The target is an SCP domain-containing protein from Promicromonospora.

Target sequence: MHHVPARLAGLLVAAATLLAGCTGSAAPRDADPAAAPRATWTPSATIDLTDTGRYAAALEDGVNATRAQLDVAPLQHDDCLAAVARDRAAALVGEPELVHAPLPPVQRRCPGGTVAAENLSRTARPPQDVVQAWLDSPTHRDNLVSAGLLRGAIGCVRDGGADDAPVLVCSHVFTG

Starting minibinder sequence: MKYEIKGLEIELLSFIVQDENGELVLKYNVEATDLKTGKKVPFVLPASEEDKIPEKYREVLRQ

Backbone model:
């Protein structure tokens, strides 16, 4: 389970592990897309990729619109987490692959929760495509729709691309 | 996602990127931790253990 706190891994395993029969699969499998929650979101205006702050804010809005459609309380924006998210995204610029940095430093820098998680993206596509891609990915979706995650923020930085169509690396950091 | 194979904890860590055509794709990194030492180690999925991993993740773990 990506980007979930160690406590959530236990919860997923407990349900899947299977005291209910001991005949379950040895490891969780990706769900069939037919089982995915149904939600869609589009921003009210086209988002300029050169304005990374507005792009990050649009992603936060899209995540919370998705949570509302799925009857999950909105994440509360947290300025400490926003700074952490920008730093984590900046650390990924120029890296050949995205890598999740350890989560305990997030909790130490921005205290108040017992769990932390992260979703990552790198693309020049509009923010609705990122929200949908996260929702369609089971491990990213788990973070997006978890009622146990209470605060979050997104930070985005440019990572190449054309000047009028930059590629953005974004980190969505959650705590609960 | 986490799996235990031959004394290692294997974690698949996901992220979204775009491919050469601009289409969004889901990708994974692999981290392996030796459960006795707690240290990260390199990992290649042995053929004898492939049944423990869903087919869609086997390529990632073969590197």
């Amino acid at each position: 389970m990506h980007h979930v706190p160690a406590r959530l891994a236990g919860l997923l395993v407990a349900a899947a592990t299977l005291l209910a029969g001991c005949t379950g699969s040895a490891a969780p499998r990706d769900a069939d897309p037919a089982a995915a929650p149904r939600a869609t979101w589009t921003p009210s205006a086209t988002i300029d990729l050169t304005d990374t702050g507005r792009y990050a804010a649009a992603l936060e809005d899209g995540v919370n619109a998705t949570r509302a459609q799925l009857d999950v309380a909105p994440l509360q924006h947290d300025d400490c987490l926003a700074a952490v998210a920008r730093d984590r995204a900046a650390a990924l610029v120029g890296e050949p692959e995205l890598v999740h940095a350890p989560l305990p430093p997030v909790q130490r820098r921005c205290p108040g929760g017992t769990v932390a998680a992260e979703n990552l993206s790198r693309t020049a596509r509009p923010p609705q495509d990122v929200v949908q891609a996260w929702l369609d990915s089971p491990t990213h979706r788990d973070n997006l729709v978890s009622a146990g995650l209470l605060r979050g923020a997104i930070g985005c930085v440019r990572d190449g691309g054309a000047d009028d169509a930059p590629v953005l690396v974004c980190s969505h950091v959650f705590t609960g | 996602m986490k799996y235990e194979i031959k004394g290692l904890e294997i974690e698949l860590l996901s992220f979204i990127v775009q491919d050469e055509n601009g289409e969004l794709v889901l990708k994974y990194n692999v981290e392996a931790t030796d459960l006795k030492t707690g240290k990260k180690v390199p990992f290649v999925l042995p053929a004898s253990e492939e049944d423990k991993i869903p087919e869609k993740y086997r390529e990632v773990l073969r590197q």

All structures here are computed rather than measured, as is every verdict on whether a change strengthens, weakens or maintains binding.

## Candidate 1: Leu13Phe and Leu24Phe

What happens when two binder leucines become aromatic? Leu13, on the second strand, only grazes the target's His100. Leu24, on the third, rests against the target's Thr123, Arg125, Asp129 and Ala133.

Predicted affinity decreases sharply from the starting design, and the complex cannot be modelled reliably. A phenyl ring may be too bulky for the space around position 24, though the two replacements cannot be judged separately.

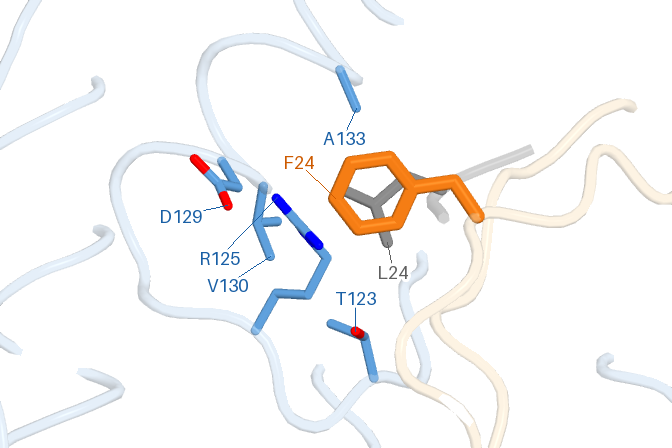
Leu24Phe, overlaid on the earlier pose near the target's Thr123, Arg125, Asp129 and Ala133, with the old side chain gray, the new one orange and target residues blue. Throughout, dashed lines are the polar contacts of just the one model drawn; the description keeps to bonds found in a majority of the models.

## Candidate 2: Leu24Val

How does a smaller hydrophobic residue fare in the binder's Leu24 site, among the target's Thr123, Arg125, Asp129 and Ala133?

The result is a large predicted loss, with no dependable binding arrangement. Valine is shorter and branches next to the backbone, so it probably cannot fill the space that leucine reaches.

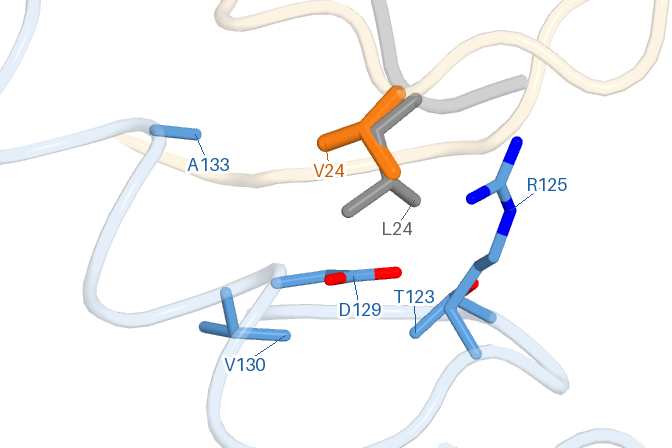
Leu24Val beside the target's Thr123, Arg125, Asp129 and Ala133.

## Candidate 3: Leu13Lys and Phe15Tyr

What do more polar side chains do on the binder's second strand? Leu13 makes only glancing contact with the target's His100, while Phe15 lies against the target's Leu98.

This candidate is a better predicted binder and becomes the best design so far, so both replacements carry forward. Lys13 now lies against His100, and Tyr15 reaches the target's Glu97 as well as Leu98. The binder's Gln18 also gains contact with the target's Arg125, and its Asn29 with the target's Val99. Longer side chains with polar tips may suit this partly polar loop, but neither replacement can take the credit alone.

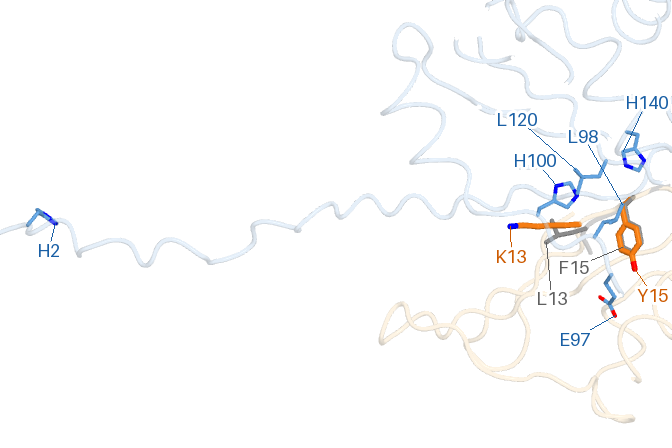
Leu13Lys and Phe15Tyr near the target's Glu97, Leu98, His100 and Leu120.

## Candidate 4: Tyr28Gln and Lys56Glu

Do residues outside the main contact area matter? The binder's Tyr28 just brushes the target's Glu97, and Lys56, in the binder's helix, has no consistent partner on the target.

The pair is predicted to diminish binding and is set aside. Neither new residue holds a target contact. The binder's Tyr15 gains the target's Leu120, but its Ser14 loses a hydrogen bond to the target's His140, and its Asn29 leaves the target's Val99. The effect may be indirect, through the binder's own fold.

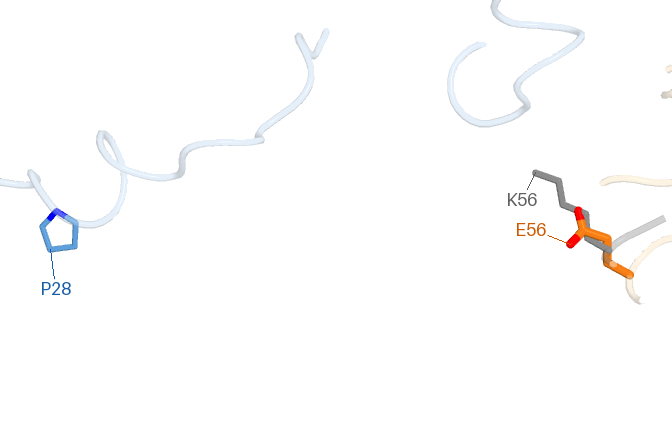
Lys56Glu with the target's Pro28.

## Candidate 5: Leu26Asp

What if the binder's Leu26, which leans on the target's Ser137, becomes a small acidic residue?

Predicted affinity is about unchanged, and Leu26 stays. Asp26 keeps the contact with Ser137 and adds a hydrogen bond to it. The binder's Tyr15 gains the target's Leu120, while its Val17 and Gln18 lose close packing with the target's Leu98 and Thr123, respectively. These changes may roughly cancel.

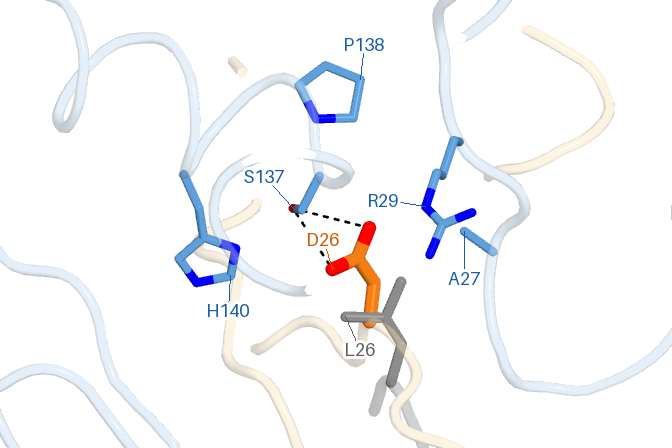
Leu26Asp near the target's Ser137, Pro138 and His140.

## Candidate 6: Leu24Asn

Can an amide of similar size stand in for the binder's Leu24 against the target's Thr123, Arg125, Asp129 and Ala133?

This is a far poorer predicted binder than the best design so far, and its placement on the target is uncertain. Although several neighbours are polar, leucine probably touches their hydrocarbon portions. Together with the valine result, this suggests a need for both reach and hydrophobicity.

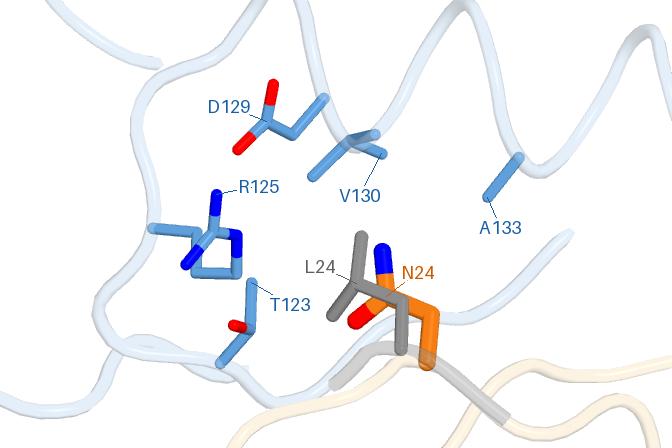
Leu24Asn among the target's Thr123, Arg125, Asp129 and Ala133.

## Candidate 7: Ile16Arg

What does a long, charged side chain do at the binder's Ile16? This residue's backbone hydrogen-bonds to the backbone of the target's Leu120 and Arg122, pairing the two strands. Its side chain nestles against the target's Ser121, Ala133 and His140.

Predicted affinity decreases steeply, and no trustworthy model of the complex emerges. Arginine probably crowds a confined site, and burying its charge would be costly.

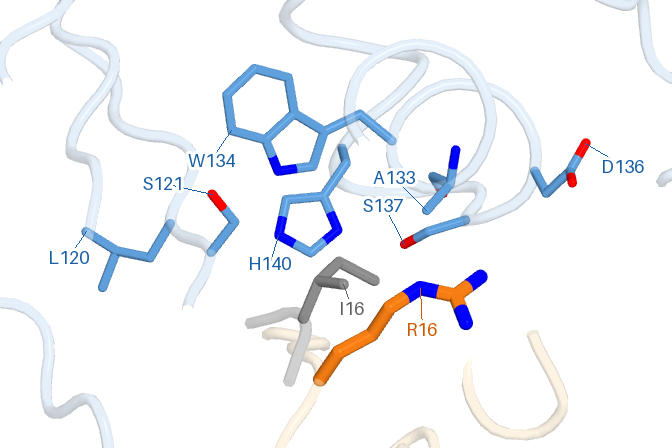
Ile16Arg, overlaid on the earlier pose near the target's Leu120, Ser121, Ala133 and His140.

## Candidate 8: Ile16Tyr

How does an uncharged ring compare in the same place, where the binder's Ile16 meets the target's Ser121, Ala133 and His140?

It too brings a large predicted loss and leaves the binding geometry unresolved. Charge therefore cannot explain both results. Arginine and tyrosine are each larger than isoleucine and end in polar groups, so the site probably prefers a compact, nonpolar side chain.

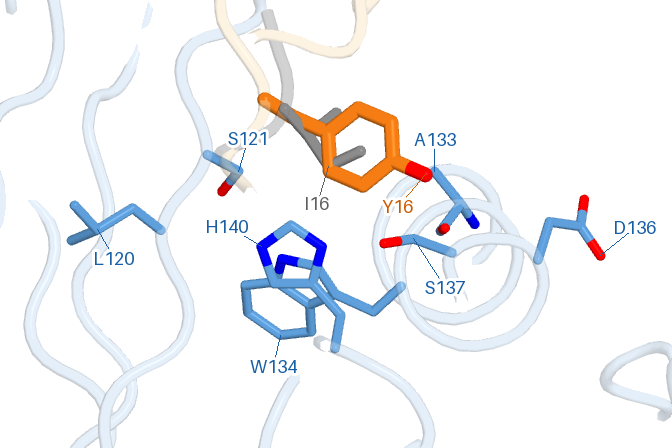
Ile16Tyr, overlaid on the earlier pose near the target's Ser121, Ala133, Trp134 and His140.

## Candidate 9: Gln18Tyr

What follows from placing a ring at the binder's Gln18? Its backbone pairs with that of the target's Arg122. It also hydrogen-bonds to the target's Thr123 and the backbone of Ala124, and lies against Thr123 and Arg125.

The replacement is predicted to diminish binding greatly, with no credible docked structure. A rigid ring probably cannot reproduce the hydrogen bonds of glutamine's flexible amide.

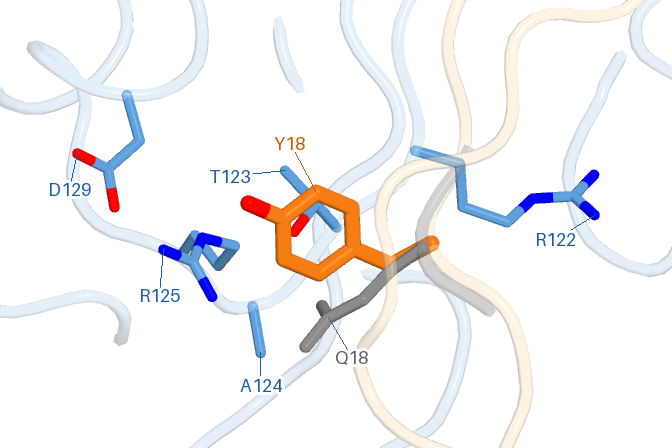
Gln18Tyr, overlaid on the earlier pose beside the target's Arg122, Thr123, Ala124 and Arg125.

## Candidate 10: Gln18Trp and Asn29His

What if two binder amides become rings together? Gln18 engages the target from Arg122 to Arg125, while Asn29 hydrogen-bonds to the backbone of the target's Leu98 and touches Val99.

Predicted affinity decreases heavily, and the model cannot place the binder with confidence. Tryptophan may share tyrosine's difficulty at position 18, but the contribution of His29 is unknown.

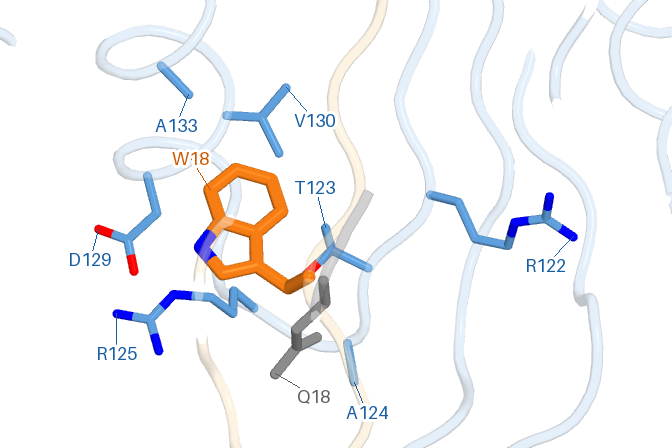
Gln18Trp near the target's Arg122, Thr123, Ala124 and Arg125.

## Candidate 11: Gln18Asn

How does the same amide, one carbon shorter, serve where the binder's Gln18 spans the target's Arg122 to Arg125?

The candidate is a poorer predicted binder, though the loss is milder than with the rings. Asn18 still touches and hydrogen-bonds to Thr123, but loses Ala124, Arg125 and the backbone pairing with Arg122. The binder's Tyr15 gains the target's Leu120. Glutamine's length appears to let it reach Ala124 while keeping the strands paired.

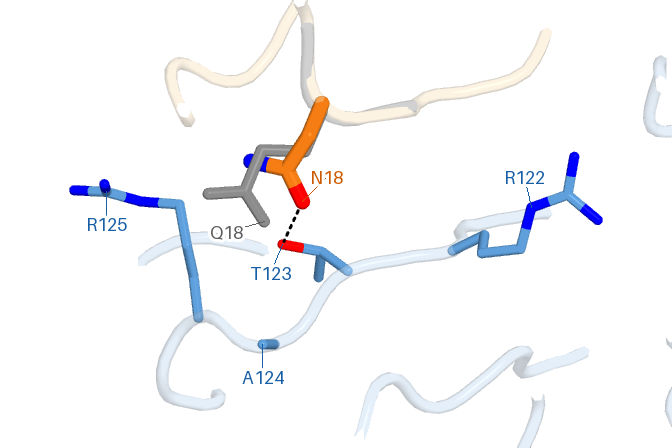
Gln18Asn beside the target's Arg122, Thr123, Ala124 and Arg125.

## Candidate 12: Leu24Ala and Leu26Pro

What comes of replacing two leucines on the binder's third strand? Leu24 contacts the target's Thr123, Arg125, Asp129 and Ala133, and Leu26 contacts the target's Ser137.

A large predicted loss follows. Ala24 retains only Asp129, while Pro26 still meets Ser137. The binder's Gln18 loses its pairing with the target's Arg122, and its Val17 and Asn29 lose the target's Leu98 and Val99. New contacts from the binder's Leu12 and Tyr15 do not compensate. Alanine probably leaves a gap, and proline, lacking a backbone NH, may distort the strand. Either or both could be responsible.

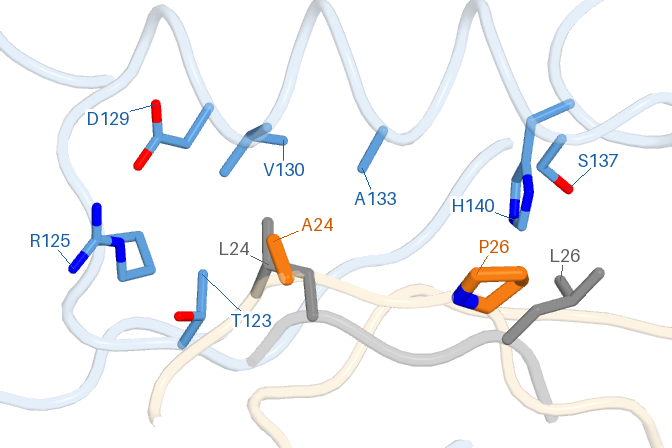
Leu24Ala and Leu26Pro near the target's Thr123, Asp129, Ala133 and Ser137.

## Candidate 13: Pro54Glu

What is the effect of replacing Pro54, a residue in the binder's helix with no lasting target contact?

The replacement is predicted to boost binding, and it carries forward into the new best design so far. Glu54 does not engage the target either. Elsewhere, the binder's Lys27 forms a salt bridge with the target's Glu97, and its Tyr15 hydrogen-bonds to Glu97 and meets the target's Leu120. The binder's Met1 loses the target's Thr139. Any benefit is presumably indirect, perhaps through a change in the helix.

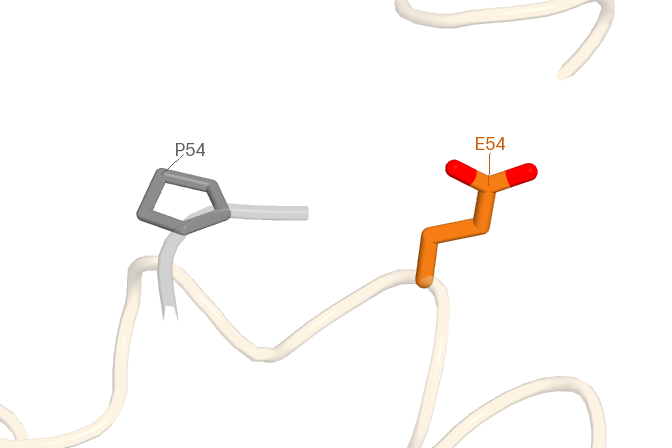
Pro54Glu, with the old binder overlaid on the new pose and no target residue near enough to draw.

## Candidate 14: Lys27Gln and Asn29Ser

How does the binder respond to two changes facing one target loop? Its Lys27 has the salt bridge to the target's Glu97. Its Asn29 now hydrogen-bonds to the backbone of the target's Leu98 and His100 and rests on Val99.

This is a much poorer predicted binder. Gln27 has no stable partner, Ser29 only skims Val99 and His100, and the binder's Tyr15 loses its hydrogen bond to Glu97. Serine may be too short to reach the loop's backbone, though this pair does not isolate the cause.

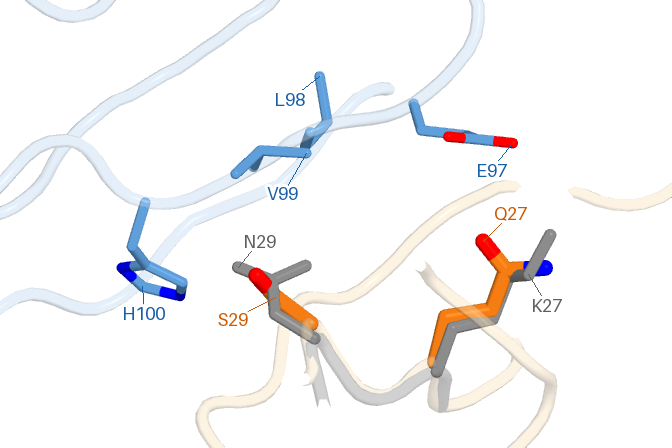
Lys27Gln and Asn29Ser beside the target's Glu97, Leu98, Val99 and His100.

## Candidate 15: Asn29Asp

What if the binder's Asn29, bonded to the backbone of the target's Leu98 and His100, keeps its shape but becomes acidic?

Predicted affinity decreases markedly. Asp29 retains Val99 and the bond to His100, but loses the bond to Leu98. The binder shifts, and the target's Glu97 loses its hydrogen bond to the binder's Tyr15, its salt bridge with Lys27 and its contact with Val44. Asparagine both donates and accepts hydrogen bonds, whereas charged aspartate only accepts, which may explain the missing bond. Repulsion from Glu97 could also contribute.

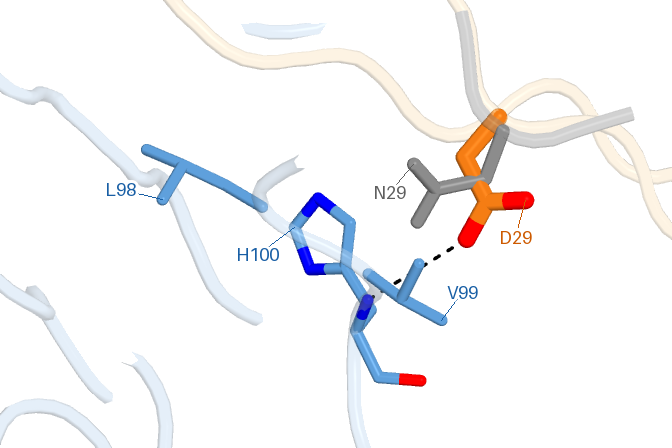
Asn29Asp beside the target's Leu98, Val99 and His100.

## Candidate 16: Lys27Tyr

What happens when the binder's Lys27, the salt-bridge partner of the target's Glu97, becomes aromatic?

The outcome is a predicted gain, and the replacement is kept. Tyr27 makes no persistent target contact, the binder shifts, and its Tyr15 loses the hydrogen bond to Glu97. These contacts do not explain the gain, although tyrosine may stabilize the binder's strand. The salt bridge appears dispensable, which points tentatively to Asn29Ser as the main problem in candidate 14.

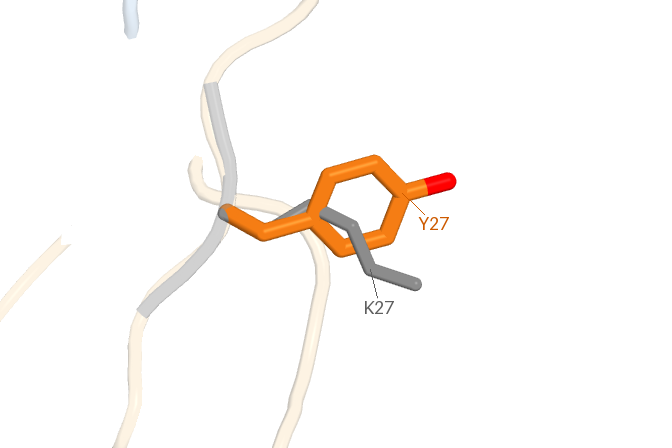
Lys27Tyr, with the old binder overlaid on the new pose and no target residue within drawing range.

## What the target asks of a binder

The best design overall is candidate 16, carrying Leu13Lys, Phe15Tyr, Lys27Tyr and Pro54Glu. It is a far better predicted binder than the starting design, and its interface is modelled with confidence.

Final sequence: MKYEIKGLEIELKSYIVQDENGELVLYYNVEATDLKTGKKVPFVLPASEEDKIEEKYREVLRQ

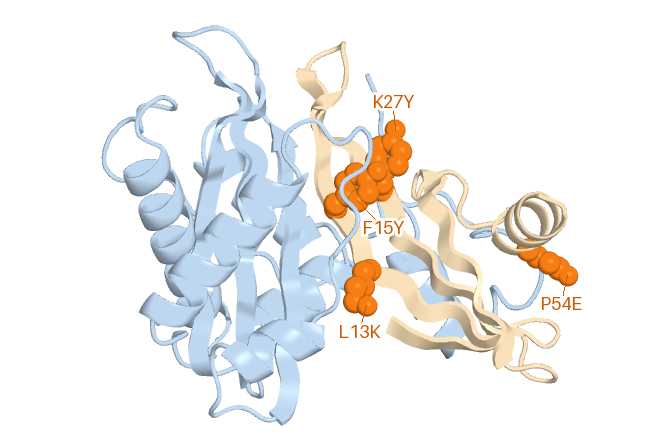
The final complex, with the target pale blue, the binder pale orange and the side chains that differ from the start as orange spheres.

The predictions favor a binder strand that pairs with the target's Leu120 and Arg122, with the binder's Ser14 hydrogen-bonding to the target's His100, Thr139 and His140. Two hydrophobic binder residues appear central: compact Ile16 against the target's Ser121, Ala133 and His140, and Leu24 against its Thr123, Arg125, Asp129 and Ala133. Two binder amides complete the fit, with Gln18 reaching the target's Thr123 and Ala124, and Asn29 bonding to the backbone of the target's Leu98 and His100.

The predictions also favor Lys13 and Tyr15 together along the target loop from Glu97 to His100, and Tyr27 and Glu54 away from direct contact. Binder position 26 accepts leucine or aspartate. They disfavor large side chains at binder position 16, rings or a shorter amide at 18, smaller or polar residues at 24, and a negative charge at 29.